User: Which surface of the bacterial Tox-REase-5 domain-containing protein does this antibody Fv cover?

Target: MSARSAAYQSRITGRPADINYVVAGVKFDGFDEERGALLEAKGPGYATFVRMGGSDTAKGLVSQAERQLDATSRKLPIEWHFAEEIAALAVIKLFKFRDVTHISVIYTP

Starting design: VH: EVQLLESGGDLIQPGGSLRLSCAASGVTVSDNQMSWVRQAPGKGLEWVSIISLEGDTNYADSVKGRFTISRDNSKNTLYLQMHSLRAEDTAVYYCARLDDDGYMDVWGKGTTVTVSS VL: DIVMTQSPSFLSASVGDRVTITCRASQGIDNYLAWYQQKPGKAPKLLIQAASTLQSGVPSRFSGSGSGTEFTLTISSLQPEDFATYYCQQVYFFPWTFGQGTKVEIK

Predicted structure:
Amino acid sequence: MSARSAAYQSRITGRPADINYVVAGVKFDGFDEERGALLEAKGPGYATFVRMGGSDTAKGLVSQAERQLDATSRKLPIEWHFAEEIAALAVIKLFKFRDVTHISVIYTP
Amino acid sequence: EVQLLESGGDLIQPGGSLRLSCAASGVTVSDNQMSWVRQAPGKGLEWVSIISLEGDTNYADSVKGRFTISRDNSKNTLYLQMHSLRAEDTAVYYCARLDDDGYMDVWGKGTTVTVSS
Amino acid sequence: DIVMTQSPSFLSASVGDRVTITCRASQGIDNYLAWYQQKPGKAPKLLIQAASTLQSGVPSRFSGSGSGTEFTLTISSLQPEDFATYYCQQVYFFPWTFGQGTKVEIK
């Protein structure tokens, strides 16, 4: 994990980037106790690949989302926070195209 | 100051293999998107490959299956492993750092690969 | 693949002239377009990103415009140091592609 990605993750979760929250063997970057939401932090550097929906990055994001949804049986709120607006918008489109539901995709600068 | 320095270019026969290196200073390779671009003698620029922060890669069709982009974070170095080299791979090879939007804002000085019988 | 076509491929101009280079994409690329300058024996240098955003340290006589499929690089008053080849590049869709280049010679 890059230093910029680790810094962003810590900012989103409020915890060191090497701390994970595990549900059914699947890792999440954090958990917000107040909202009851599982957190995923996507730092800078996603916009280039993810806006190109056929990329390995885009496929990897869909796969990760599906594992997280399976792990929670679609019953816990999941939030994906993106450092880049272009990346967030691209993932919203990608998830709609791939029928990935029940994950909030949020631009958090 | 950000600097990229390519090495490993050589004269090699068709079918041969070669590994290019790009040593970075003033920038961390693992914190940036990185790319290879080549230029055949007297010709224009051709994009070759990219590696993302997360390690995802993409390649020009002309090199898919023969070239592999990689990095060694402990050495702050980008690589291009080339196999099954052809005469049309003859070029100056540049490494480049990309900003977050995908634009190549830092270039190395290039290294020359010549594939000839 | 998105084909980038530059016009003209070659031009000769005098110091002080206004120079315009056009780049046309074979499909829409929004503003995901870069311009590079390459002097003989040197690596390319990024001049403009996102079609119109001038890079730090690049003289203000350089400007870029366009979106979609047609883009323009303008040098408002050509200087001797602007003798170079200019390339456009799209960063919209893989594989990334460059235009064939425009060689600018000073008369």
């Amino acid at each position: 994990m890059s230093a910029r990605s680790a810094a962003y993750q810590s900012r989103i979760t409020g915890r060191p980037a090497d701390i994970n929250y595990v549900v059914a063997g699947v890792k999440f970057d954090g958990f917000d106790e107040e909202r009851g939401a599982l957190l995923e932090a996507k730092g800078p550097g996603y916009a280039t690949f993810v806006r190109m929906g056929g990329s390995d990055t885009a496929k990897g994001l869909v796969s990760q989302a599906e594992r997280q949804l399976d792990a929670t049986s679609r019953k816990l709120p999941i939030e994906w926070h993106f450092a880049e607006e272009i990346a967030a918008l691209a993932v919203i489109k990608l998830f709609k195209f791939r029928d990935v539901t029940h994950i909030s995709v949020i631009y958090t600068p | 100051e950000v600097q990229l320095l390519e090495s490993g270019g050589d004269l090699i026969q068709p079918g041969g293999s070669l590994r290019l290196s790009c040593a970075a200073s003033g920038v961390t390779v693992s914190d940036n998107q990185m790319s290879w671009v080549r230029q055949a003698p007297g010709k224009g620029l051709e994009w070759v490959s990219i590696i993302s922060l997360e390690g995802d890669t993409n390649y020009a069709d002309s090199v898919k299956g023969r070239f592999t982009i990689s990095r060694d974070n402990s050495k702050n170095t980008l690589y291009l492993q080339m196999h099954s080299l052809r005469a049309e791979d003859t070029a100056v090879y540049y490494c480049a750092r990309l900003d977050d939007d995908g634009y190549m804002d830092v270039w190395g000085k290039g290294t020359t690969v010549t594939v000839s019988s | 693949d998105i084909v980038m076509t530059q016009s003209p491929s070659f031009l000769s101009a005098s110091v002080g002239d206004r120079v315009t280079i056009t780049c046309r994409a074979s499909q829409g690329i929004d503003n995901y377009l870069a311009w590079y300058q390459q002097k003989p024996g040197k690596a390319p240098k990024l001049l403009i990103q996102a079609a119109s955003t001038l890079q730090s340290g690049v003289p203000s006589r350089f400007s870029g415009s366009g979106s979609g499929t047609e883009f323009t690089l303008t040098i408002s008053s050509l200087q001797p140091e602007d003798f170079a080849t200019y390339y456009c590049q799209q960063v919209y869709f893989f594989p990334w592609t460059f235009g064939q280049g425009t060689k600018v010679e000073i008369k």

Advisor: It covers a largely helical patch around target Y46, T48, F49, R51, M52 and T57, plus the N-terminal S2, A3 and R4. The heavy chain meets the N-terminus and the face around F49, while the light chain lies over R51 and M52.

All structures and binding effects here are computed, not measured. Numbering is sequential along each chain. Antibody residues are marked heavy or light; the rest are the target's. Each trial is compared with the baseline, the best design so far.

User: The first trial pairs heavy T57M, in CDR-H2, with heavy D101T, in CDR-H3. The threonine grazes F49, and the aspartate brushes T48, R51 and I86. What happens?

Advisor: The pair is predicted to weaken binding. The complex cannot be placed reliably, so neither the new contacts nor the responsible mutation can be identified.

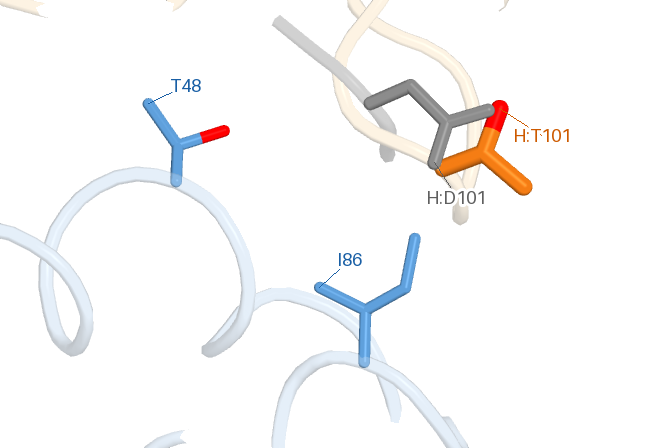
Heavy D101T near T48 and I86, with the old side chain gray, the new one orange and target residues blue. Each close-up shows one of several predicted models, with close polar atoms joined by dashes; some don't hold up in repeat predictions, and the text doesn't count them.

User: What about light Y32K and light F93W? The CDR-L1 tyrosine rests against R51, and the CDR-L3 phenylalanine just reaches M52.

Advisor: This is expected to be a weaker binder, with an uncertain pose. Lysine may be repelled by the positive R51, though the larger tryptophan could also contribute.

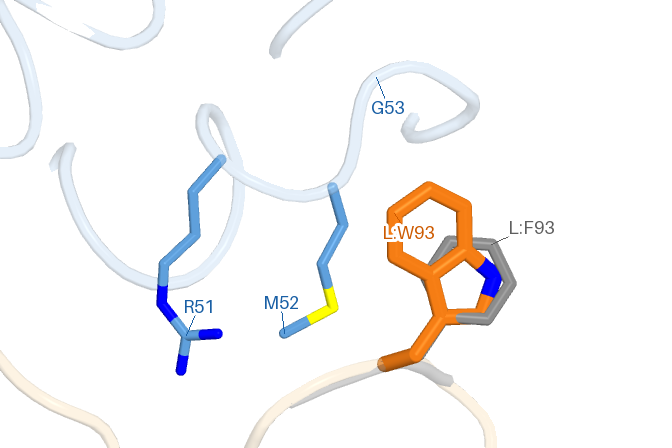
Light F93W, overlaid on the earlier design's pose, near R51 and M52.

User: Heavy S52 lies against F49, and light W96 against T48 and M52. How do heavy S52I and light W96Y fare?

Advisor: They are expected to hurt, and no dependable pose emerges. Isoleucine might crowd F49, or tyrosine's hydroxyl might sit poorly beside M52.

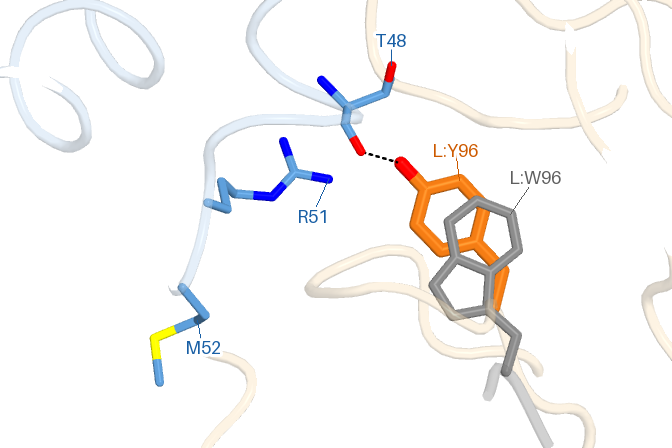
Light W96Y beside T48, R51 and M52.

User: Next are heavy D56E and light Y32M. The aspartate touches F49 and hydrogen-bonds to T57; the tyrosine contacts R51.

Advisor: Together they are predicted to strengthen binding, and both enter the baseline. Heavy E56 keeps the old contacts, adds packing on S55 and D56, and hydrogen-bonds to the backbone of D56 and T57. Its longer reach may outweigh the nearby negative charge of target D56. Light M32 still meets R51, and heavy N58 gains F49, although heavy D100 loses a backbone bond to T48 and light W96 loses its packing on M52.

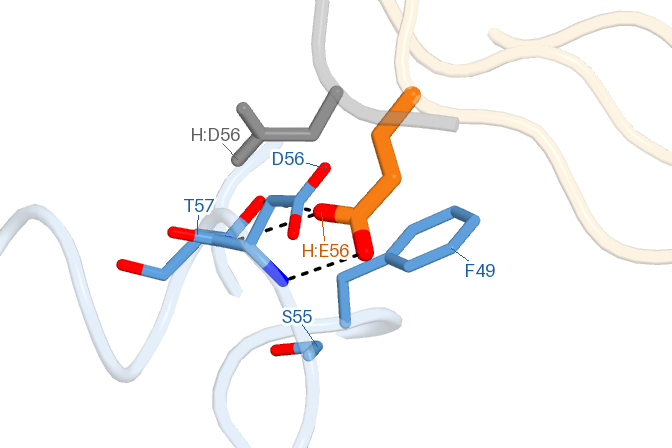
Heavy D56E among target F49, S55, D56 and T57.

User: In CDR-H1, heavy D31 hydrogen-bonds to A3's backbone and holds R4, which heavy N32 skims. What if they become heavy D31G and N32G?

Advisor: Binding is predicted to weaken greatly, with no trustworthy pose. Adjacent glycines remove the side chains facing the N-terminus and probably loosen the loop.

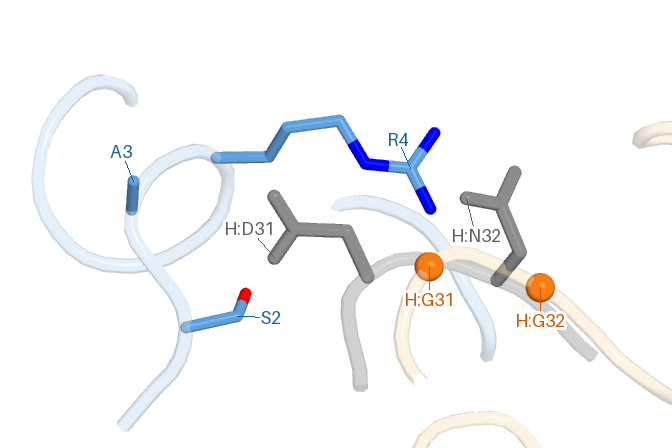
Heavy D31G and N32G opposite S2, A3 and R4.

User: And heavy S30E with light M32Q? The serine has a faint contact with S2, and the methionine lies along R51.

Advisor: A much weaker binder is expected. The pose is unresolved, but polar glutamine may match the hydrocarbon stem of R51 less well than methionine does. The glutamate's share is unknown.

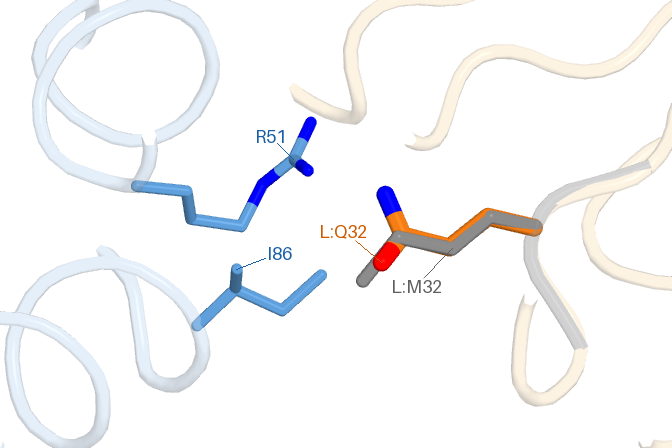
Light M32Q, overlaid on the earlier design's pose, near R51 and I86.

User: Consider heavy N32Y and heavy D100G. The asparagine skims R4; the aspartate forms a salt bridge with R4 but sits near the acidic E84.

Advisor: These are expected to help, and the baseline takes both. Heavy Y32 packs against R4, while heavy G100 only grazes E84. Aromatic packing and the removal of a repulsion plausibly repay the lost salt bridge, even though heavy D101 now lies near E84.

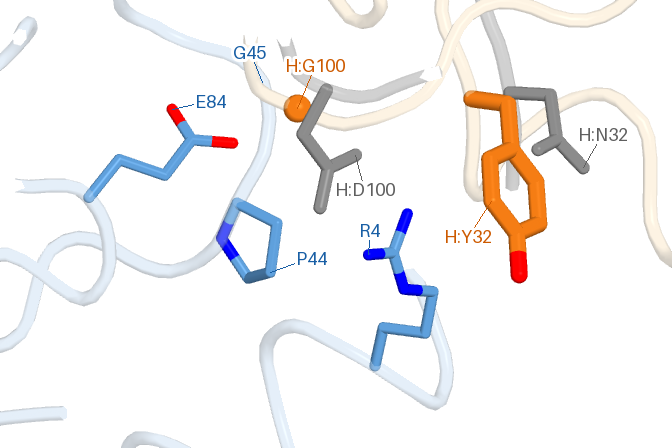
Heavy D100G and N32Y near R4, P44, G45 and E84.

User: That glycine hardly meets E84, and light F93 now rests on M52. What do heavy G100P and light F93A do?

Advisor: They are predicted to weaken binding. Proline presses against E84, heavy D101 is no longer close to that charge, and alanine scarcely reaches M52. A stiffer loop or the lost hydrophobic cover could be responsible.

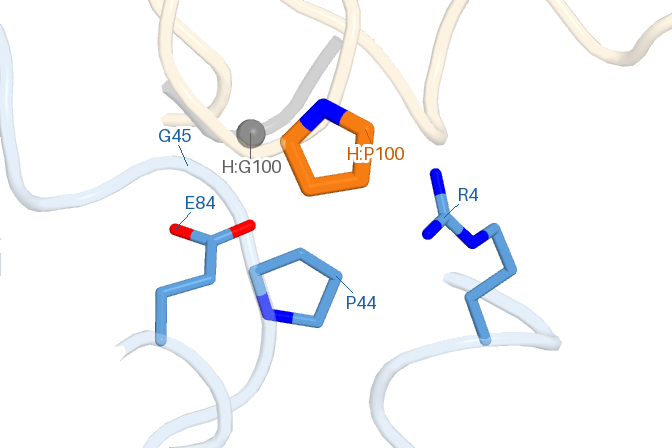
Heavy G100P near R4, P44, G45 and E84.

User: Heavy D99 has no consistent target contact, and light W96 packs against T48. How about heavy D99E with light W96F?

Advisor: The result is expected to be a stronger binder and becomes the baseline. Heavy E99 forms a salt bridge with R4, presumably through its extra length, and light F96 fits against both T48 and M52. Either or both could explain the gain.

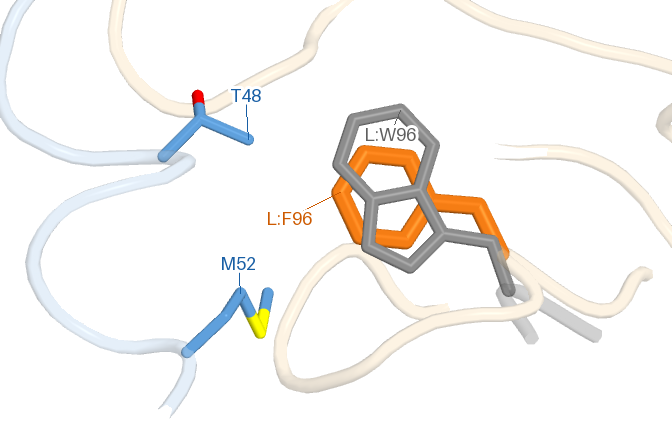
Light W96F against T48 and M52.

User: Suppose heavy S52M accompanies heavy T57W. The serine sits against F49, which the threonine only brushes.

Advisor: That is expected to hurt badly, and the pose becomes uncertain. Added bulk may leave too little room for F49.

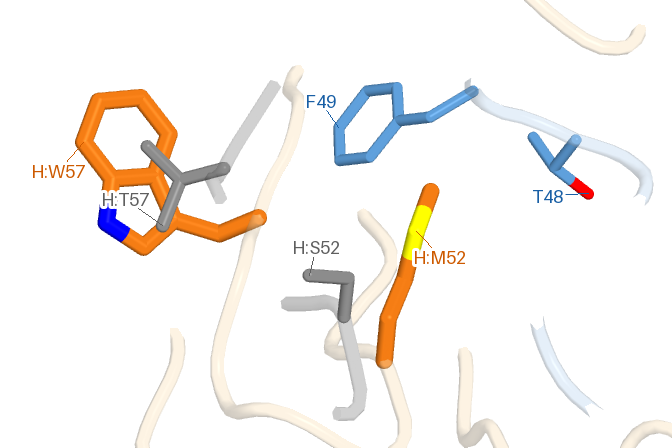
Heavy S52M and T57W near T48 and F49.

User: What about heavy D101T alone? The aspartate now contacts I86, and its backbone hydrogen-bonds to T48.

Advisor: It is predicted to strengthen binding greatly and joins the baseline. Threonine keeps both contacts and adds A47, although light V91 loses its backbone bond to R51. A neutral side chain with a methyl group likely suits nonpolar A47 and I86 better than a charge does. The first trial's setback may therefore reflect heavy T57M or the different baseline.

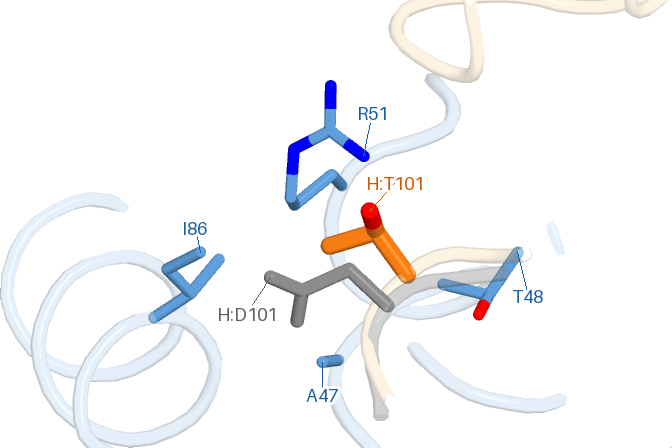
Heavy D101T among A47, T48, R51 and I86.

User: Heavy D31 hydrogen-bonds to the backbone of A3 and R4, and both it and heavy Y32 lie against R4. How do heavy D31E and Y32N compare?

Advisor: Predicted binding is far weaker. Glutamate keeps its packing and main-chain bond to R4 but loses the side-chain hydrogen bonds, and asparagine barely reaches R4. Heavy G100 gains a backbone bond to T48, apparently too little to compensate. Side-chain shape seems to matter here, since the charge is unchanged.

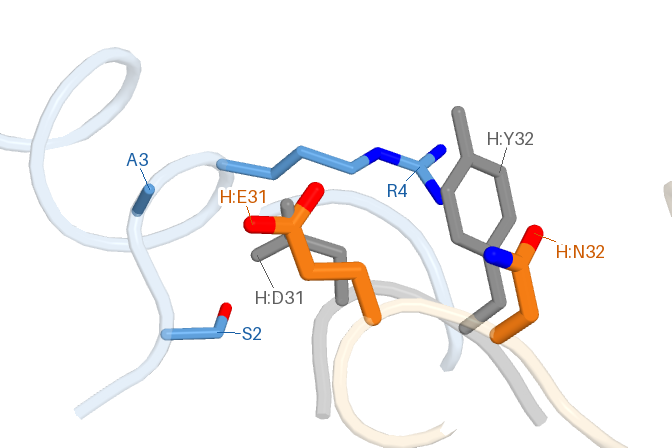
Heavy D31E and Y32N facing S2, A3 and R4.

User: Take heavy L53I and heavy T57I. The leucine lightly touches S2, P44 and G45, and the threonine grazes F49.

Advisor: Binding is predicted to stay about the same, so the baseline stands. Heavy I53 settles against G45 and Y46, heavy E54 gains packing on Y46, and heavy I57 remains marginal. More contact need not improve a design.

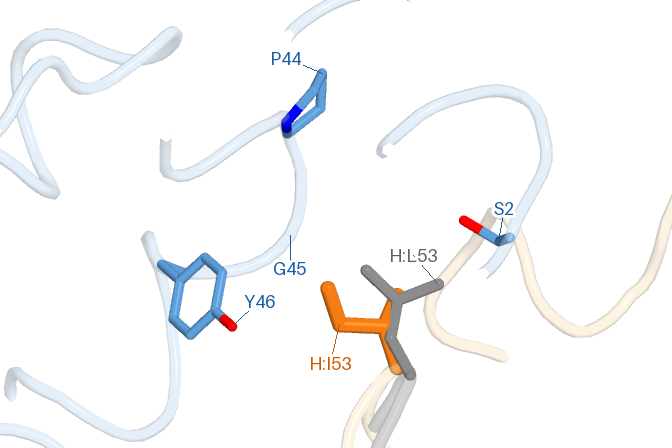
Heavy L53I near S2, P44, G45 and Y46.

User: What if heavy S52E changes the serine against F49, while heavy L53G changes that lightly touching leucine?

Advisor: This is expected to be a far weaker binder. Glutamate keeps F49 and hydrogen-bonds to T57, but glycine makes no lasting contact. Heavy E54 loses its bond to Y46, and heavy T101 leaves A47 and I86. Heavy T101 and light V91 gain bonds to R51, yet the rearrangement seems to cost more than it returns.

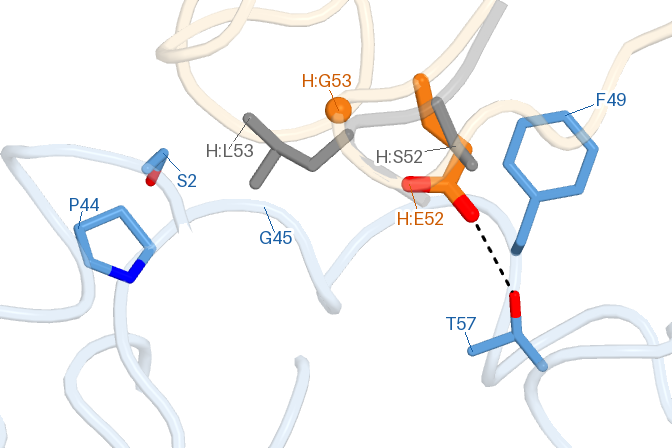
Heavy S52E and L53G near S2, G45, F49 and T57.

User: And heavy D31K with heavy N58G? The aspartate holds A3 and R4, and the asparagine leans on F49.

Advisor: They are predicted to weaken binding sharply, leaving no reliable pose. Lysine cannot accept the aspartate's hydrogen bonds and may repel R4, while glycine removes a side chain bordering F49.

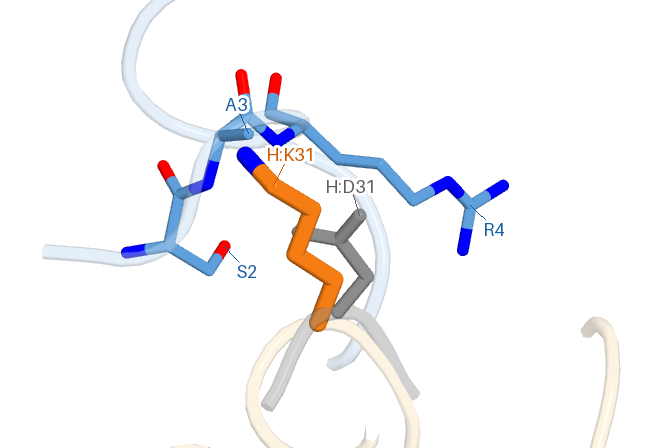
Heavy D31K, overlaid on the earlier design's pose, near S2, A3 and R4.

User: Heavy G100 brushes A47, T48 and E84, while light F94 covers T48, F49 and M52. What follows from heavy G100A and light F94M?

Advisor: The pair is expected to hurt considerably. Methionine keeps the same partners, alanine presses on E84, and some packing appears at T48 and R51. However, heavy E99's salt bridge disappears, as do hydrogen bonds from heavy D31 to R4's backbone and heavy E54 to Y46. The added methyl may shift CDR-H3, though losing the aromatic ring could matter too.

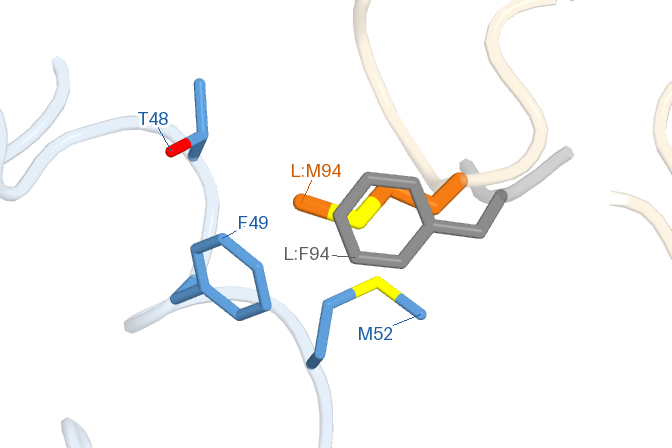
Light F94M against T48, F49 and M52.

User: How about heavy S52A, at the serine against F49, with heavy G100N, at the glycine skimming A47, T48 and E84?

Advisor: A weaker binder is expected. Alanine still meets F49, and asparagine's backbone bonds to T48. Heavy D31 gains packing on A3, and light V91 regains its bond to R51. These contacts do not explain the decline.

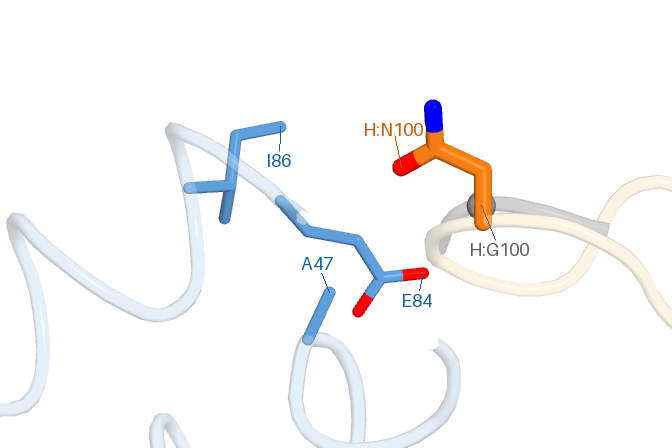
Heavy G100N near A47, E84 and I86.

User: Which design is best overall, and what does this target want?

Advisor: The baseline reached with heavy D101T alone is best, predicted to bind far more strongly than the start and with a confidently modelled interface. It carries heavy N32Y, D56E, D99E, D100G and D101T, plus light Y32M and W96F.

Final design: VH: EVQLLESGGDLIQPGGSLRLSCAASGVTVSDYQMSWVRQAPGKGLEWVSIISLEGETNYADSVKGRFTISRDNSKNTLYLQMHSLRAEDTAVYYCARLEGTGYMDVWGKGTTVTVSS VL: DIVMTQSPSFLSASVGDRVTITCRASQGIDNMLAWYQQKPGKAPKLLIQAASTLQSGVPSRFSGSGSGTEFTLTISSLQPEDFATYYCQQVYFFPFTFGQGTKVEIK

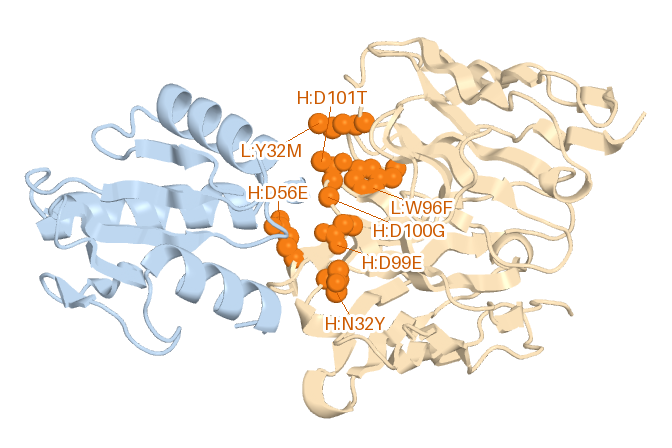
The whole final complex, with the target pale blue, the binder pale orange and changed side chains as orange spheres.

The predictions favor surrounding R4 with a short acid at heavy 31, an aromatic at heavy 32 and a longer acid at heavy 99. Around F49 and T57, they favor serine at heavy 52 and glutamate at heavy 56. Near E84, A47 and I86, they favor glycine at heavy 100 and neutral threonine at heavy 101, the only mutation tested alone. On the light chain, they favor methionine at 32 along R51 and phenylalanines at 93, 94 and 96 around M52.

With the caution that paired mutations obscure individual effects, the predictions argue against positive charge facing R4 or R51, large side chains crowding F49, replacing heavy G100, and stripping away the side chains that hold the target's N-terminus.